# Shaping a minibinder for histone H1.0-A

The target is the H15 domain of histone H1.0-A from Xenopus laevis, the globular part of a linker histone. The site is a largely helical surface where lysines and arginines surround an exposed leucine.

Target sequence: DHPKYSDMILDAVQAEKSRSGSSRQSIQKYIKNNYTVGENADSQIKLSIKRLVTSGTLKQTKGVGASGSFRLAK

Starting binder, 87 residues: SSRYAGLSPAERLRKLDRALDILMDVDPEEAQQHQGQLDEEFRRIIREIMDIVGPAMSAEQRRIFYELLRAAPRRNLERILREIENN

Co-folded model of the target and the binder:
């Protein structure tokens, strides 16, 4: 059992507190270490990150594929 | 739809992951500039991508993913389809 993926992603970003943002991989690692998630978690995390960026909740701070980083958009 | 009926759930999930990687390369500012510009070929490409990866998603996830595809530049959709169609 786990919260919504959007909430877990925000938790991961806030916990890391990185000035340059959190990578997708660090977000995934945090979520897998702190929550019980299913086999399709990687896809669900990617979908939720793009939704949060599109909605303006997250900002992508680096712009290339799996190397992108994400932080709170203030 | 029958063209892709033989794909396993694991194959569809792998292809979804690849499609999402390509979508994560899209500049959010560029995506916003392309929203609302659809023609028949654009819609065909999206439909085909959804036939391949849609079964790996819930209805809510498919709606979200569909909106991401609609906002992406055509070149990204063409790349997605090329890569997931052939893998």
């Amino acid at each position: 059992d786990h919260p919504k993926y959007s909430d877990m992603i925000l938790d991961a970003v806030q916990a890391e507190k990185s000035r340059s943002g959190s990578s997708r991989q660090s977000i995934q690692k945090y979520i897998k270490n702190n929550y019980t998630v299913g086999e399709n978690a990687d896809s669900q995390i990617k979908l939720s990150i793009k939704r949060l960026v599109t909605s303006g909740t997250l900002k992508q701070t680096k712009g290339v594929g799996a190397s992108g980083s994400f932080r709170l958009a203030k | 739809s029958s063209r892709y009926a033989g794909l396993s759930p694991a194959e569809r999930l792998r292809k979804l992951d690849r499609a999402l990687d390509i979508l994560m390369d899209v500049d959010p500012e560029e995506a916003q500039q392309h929203q609302g510009q659809l023609d028949e070929e654009f819609r065909r490409i999206i439909r085909e991508i959804m036939d391949i990866v849609g079964p790996a998603m819930s209805a809510e996830q498919r709606r979200i993913f569909y909106e991401l595809l609609r906002a992406a530049p055509r070149r990204n959709l063409e790349r997605i389809l090329r890569e997931i169609e052939n893998n």

Plausible as they may be, all structures and binding effects here are computed, not measured.

At the start, the binder's first helix lays Leu13, Leu16, Leu20 and Met24 along the target from Asn40 to Lys50. Binder Asp17 and Asp21 form salt bridges with target Lys46. From the third helix, binder Gln61, Ile64 and Phe65 gather around target Leu47, while binder Leu68 rests against target Lys50.

## D17Q, D25L and V26Q

Would we regret ordering D17Q, D25L and V26Q? Probably; predicted binding gets worse.

Binder Asp17 hydrogen-bonds to target Ser43 and pairs with Lys46, while binder Asp25 touches target Gly65 and binder Val26 grazes target Lys50. The new design cannot be placed reliably. Glutamine cannot form a salt bridge, a plausible cost, but any of the three substitutions could be responsible. The start remains the running best.

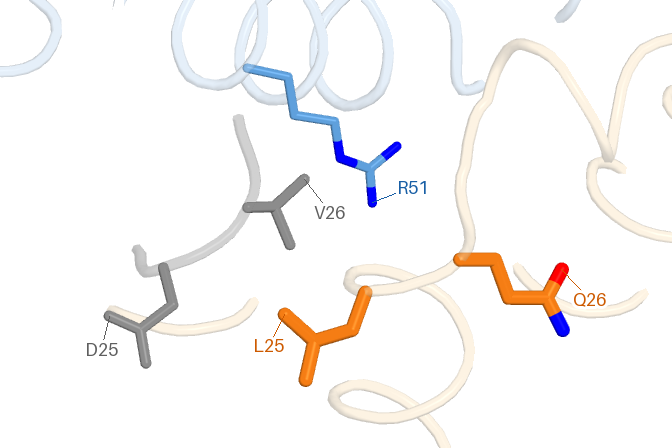
D25L and V26Q near target Arg51, with the old binder laid onto the new pose; old side chains are gray, new ones orange and target residues blue. Each close-up shows one of several predicted models, with close polar atoms joined by dashes; some don't hold up in repeat predictions, and the text doesn't count them.

## Y4F, L13A and I64E

Are Y4F, L13A and I64E favourable or unfavourable for binding? Neither; the prediction looks neutral.

Binder Ile64 touches target Leu47 and Arg51; glutamate gives up the leucine but forms a salt bridge with the arginine. Binder Ala13 only brushes target Asn40 and Ser43, and binder position 4 makes no lasting contact either way. Gains and losses may cancel, and the substitutions are not kept.

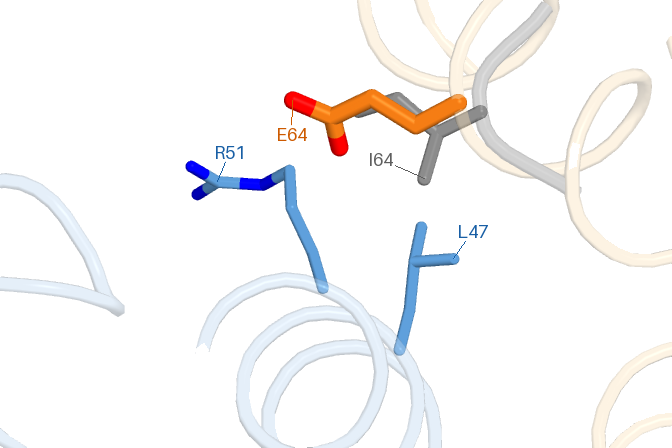
I64E beside target Leu47 and Arg51.

## L13Y, D21W and M24D

Could L13Y, D21W and M24D boost affinity? No, they are predicted to reduce it.

In the running best, Leu13 meets target Asn40, Asp21 pairs with target Lys46, and Met24 nestles among target Arg24, Lys46, Ile49 and Lys50. No dependable arrangement emerges afterwards. Removing a salt bridge and putting a short acid where methionine packs may both hurt, so we stay with the start.

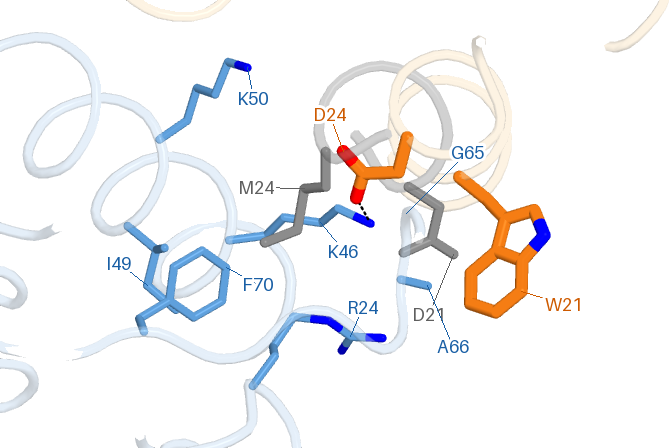
M24D and D21W with target residues including Arg24, Lys46, Ile49 and Lys50.

## E11Q and K15H

Would ordering E11Q and K15H be cause for regret? Not really; computed binding is about the same.

Both positions lie on the binder's first helix, and neither holds a steady contact before or after. The binder does sit differently on the target, which these contacts do not explain. The running best stands.

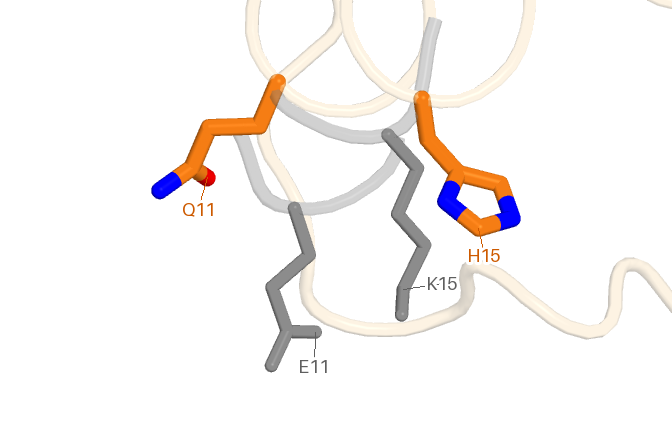
E11Q and K15H, with no target residue close enough to draw.

## N76Q and R82D

Do N76Q and R82D count as favourable or unfavourable? Neither; their modelled effect is neutral.

These fourth-helix positions of the binder do not engage the target in either version. Adding an acid away from the interface seems to offer little, even against so basic a protein. Neither substitution goes forward.

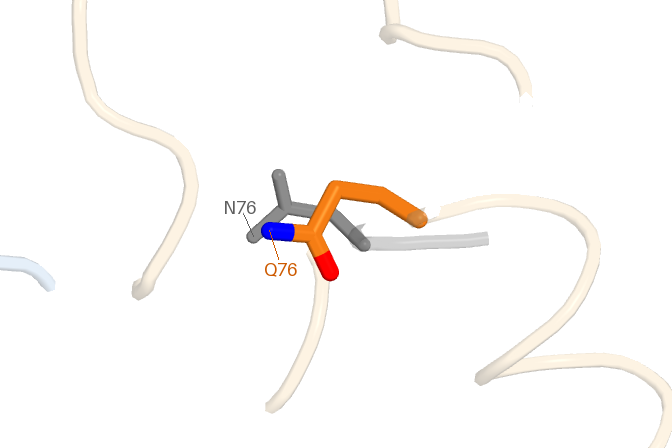
N76Q, with no target residue within drawing range.

## Q61L and F65M

Could Q61L and F65M strengthen binding? No, it is expected to weaken.

Binder Gln61 lies against target Gln44 and Leu47, and binder Phe65 also covers that leucine. With the replacements, the binder's placement becomes uncertain. Position 61 may need a polar tip, or position 65 an aromatic ring; this pair cannot tell us which. Both are dropped.

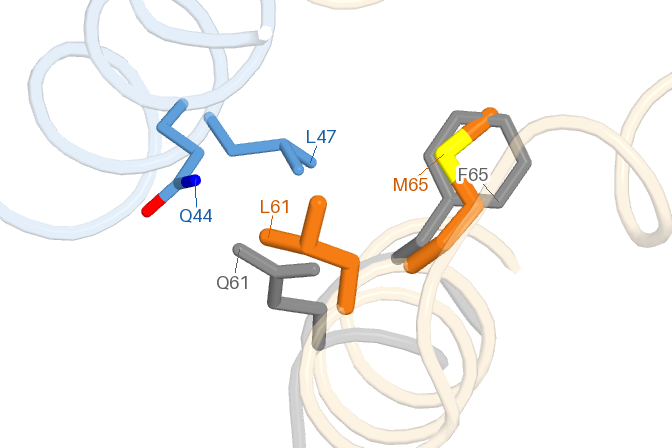
Q61L and F65M beside target Gln44 and Leu47.

## D21E, D27Y and A31E

Are D21E, D27Y and A31E an order we would regret? No, predicted binding improves.

Binder Asp21 pairs only with target Lys46, whereas glutamate, one carbon longer, reaches Arg24 as well. Two previously idle binder loop positions also join in: Tyr27 hydrogen-bonds to the backbone of target Gly63, and Glu31 forms a salt bridge with target Lys50 and a hydrogen bond with target Thr54. Well-placed acids probably suit this basic surface, though no substitution is tested alone. This design becomes the running best.

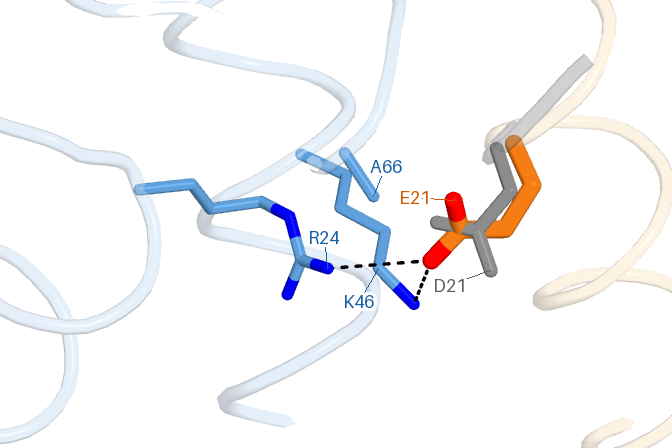
D21E with target Arg24, Lys46 and Ala66.

## E21W, E31L and F65V

Is the combination of E21W, E31L and F65V favourable or unfavourable? Strongly unfavourable, by prediction.

Hydrophobic side chains replace the binder glutamates that engage target Arg24, Lys46 and Lys50, and a small valine replaces binder Phe65. No convincing complex results. Losing those salt bridges is a likely cause, although the missing ring may contribute. We keep the running best.

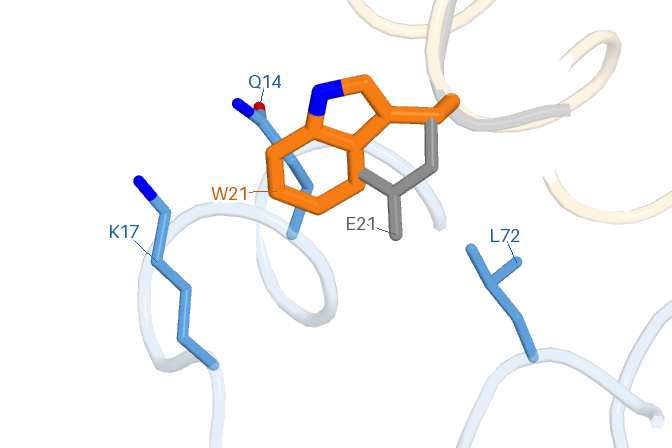
E21W with target Gln14, Lys17 and Leu72, the old binder laid onto the new pose.

## Y27D and S58D

Might Y27D and S58D raise affinity? Yes, they are predicted to raise it.

Restoring binder Asp27 trades the hydrogen bond to target Gly63 for a glancing touch on Val64. Binder loop position 58 has no stable partner before or after, and binder Met24 loses contact with target Ile49. The contacts therefore do not explain the gain; extra negative charge near a positive target might. Both substitutions enter the running best.

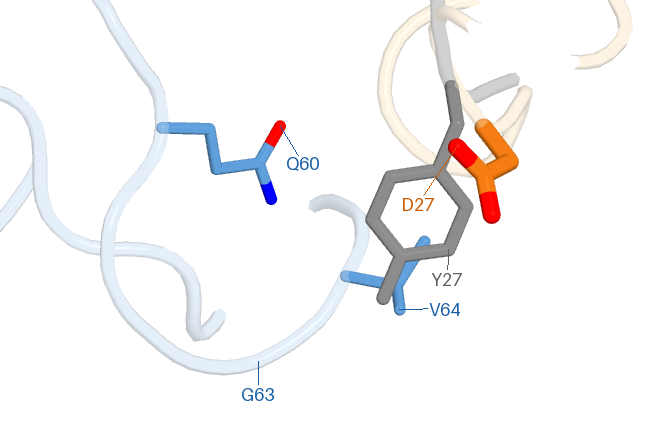
Y27D near target Gln60, Gly63 and Val64.

## E31A, M57L and A72V

Would we be sorry to have ordered E31A, M57L and A72V? Probably; modelled binding gets worse.

Binder Ala31 loses the salt bridge to target Lys50. Binder Leu57 gains only a faint touch on target Gln44 and Leu47, and binder position 72 stays unengaged. Elsewhere in the binder, Pro28 picks up target Val64, but Met24 lets go of target Lys46 and Phe65 of target Leu47. The lost charge pair and looser packing may share the blame. The design is set aside.

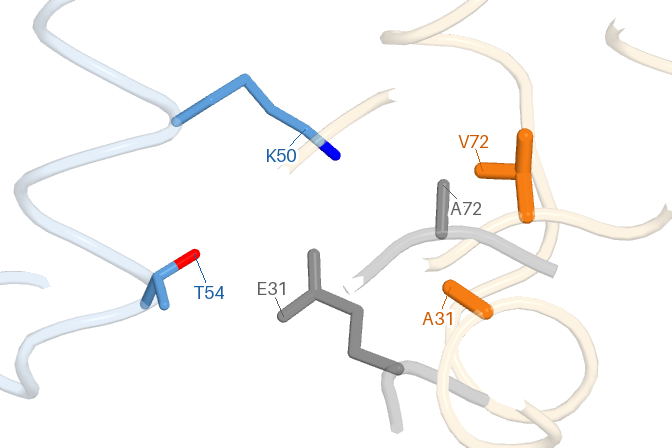
E31A and A72V, with target Lys50 and Thr54.

## I22V, Q61E and N76H

Should we call I22V, Q61E and N76H favourable or unfavourable? Favourable, according to the prediction.

In the running best, Gln61 hydrogen-bonds to target Gln44 and leans on target Leu47. Glutamate preserves both contacts while adding a negative charge, which may help. Binder positions 22 and 76 make no persistent contact either way, so the contacts leave the cause open. All three substitutions are carried forward.

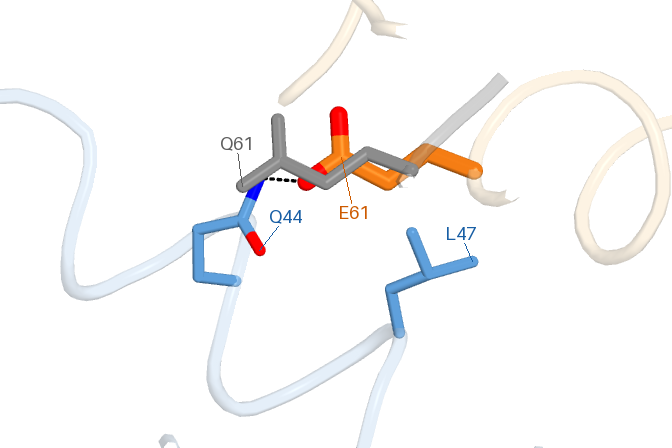
Q61E beside target Gln44 and Leu47.

## D27Y and D51E

Could D27Y and D51E tighten the binder's hold? No, predicted binding falls sharply.

Binder Asp27 now rests against target Val64, while Asp51, on the binder's second helix, has no regular target partner. The altered binder finds no trustworthy placement. Since D51E conserves charge, suspicion falls on the tyrosine. Yet Tyr27 belongs to an earlier improvement, so any cost may depend on its surroundings. The running best is unchanged.

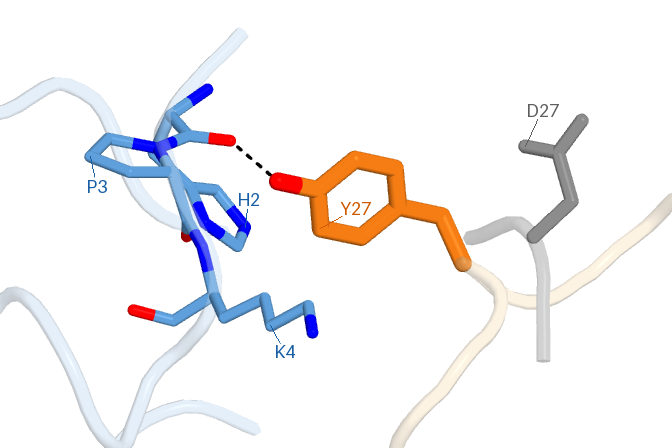
D27Y with target His2, Pro3 and Lys4, the old binder laid onto the new pose.

## V22I, D27Y and H76N

Would we regret an order for V22I, D27Y and H76N? Very probably; computed binding is far worse.

The binder shifts to a different pose, and its Tyr27 lacks the contact that aspartate makes with target Val64. Binder positions 22 and 76 remain out of contact. Tyrosine is the common thread with the preceding design, which strengthens the case for Asp27 without isolating it. None of these reversions is kept.

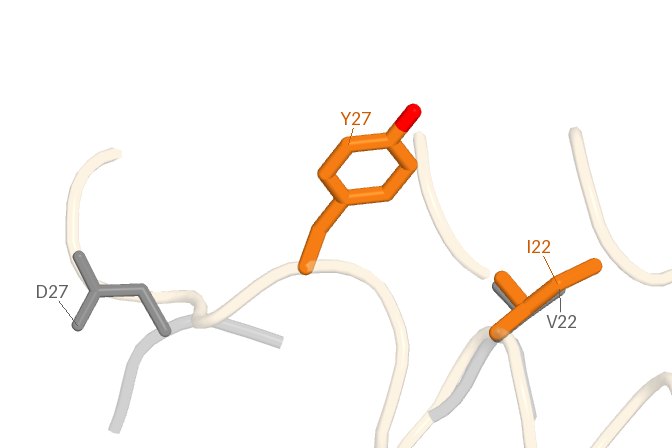
D27Y and V22I, the old binder laid onto the new pose, with no target residue near enough to draw.

## D25H, V26M and I64W

Are D25H, V26M and I64W favourable or unfavourable together? Unfavourable, with a large predicted loss.

Binder Asp25 and Val26 skim the target loop around Val64, and binder Ile64 fits against target Leu47 and Arg51. The new contacts cannot be read with confidence. Tryptophan may crowd a spot that accommodates isoleucine or glutamate, and losing an acid may add to the cost. The running best stays.

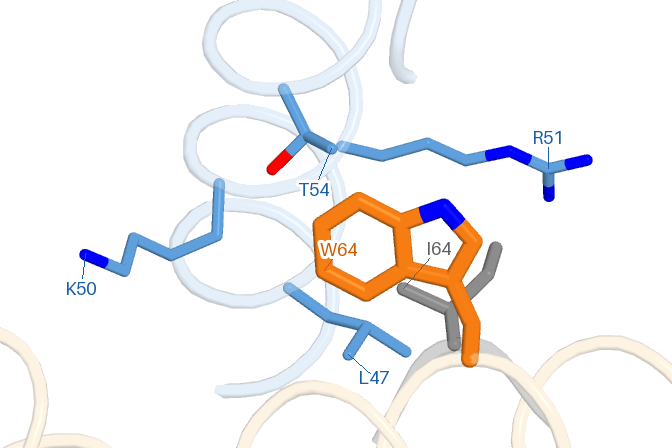
I64W with target Leu47, Lys50, Arg51 and Thr54.

## What this target wants

The overall best design carries D21E, I22V, A31E, S58D, Q61E and N76H. It is predicted to bind far better than the start, with moderate confidence in its interface.

Its sequence: SSRYAGLSPAERLRKLDRALEVLMDVDPEEEQQHQGQLDEEFRRIIREIMDIVGPAMDAEERRIFYELLRAAPRRHLERILREIENN

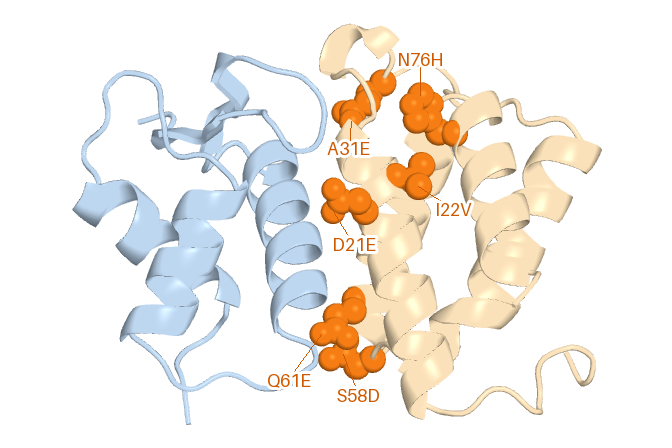
The whole complex, with the target pale blue, the binder pale orange and side chains that differ from the start as orange spheres.

The predictions favour a hydrophobic centre bordered by acids. Binder Leu13, Leu16, Leu20 and Met24 follow the target from Glu39 to Lys50, while binder Ile64 and Leu68 cover target Leu47, Lys50 and Arg51. Medium-sized nonpolar side chains appear to suit these positions, though binder Leu16, Leu20 and Leu68 are never varied.

Around that centre, the favoured binder has Asp17 for target Ser43 and Lys46, Glu21 for target Arg24 and Lys46, Glu31 for target Lys50, Glu61 for target Gln44, and Asp27 beside target Val64.

The predictions disfavour designs that strip away these acids, put tryptophan at binder position 21 or 64, swap binder Met24 for aspartate, or replace binder Phe65. Because the substitutions always come in groups, each of these preferences remains an inference.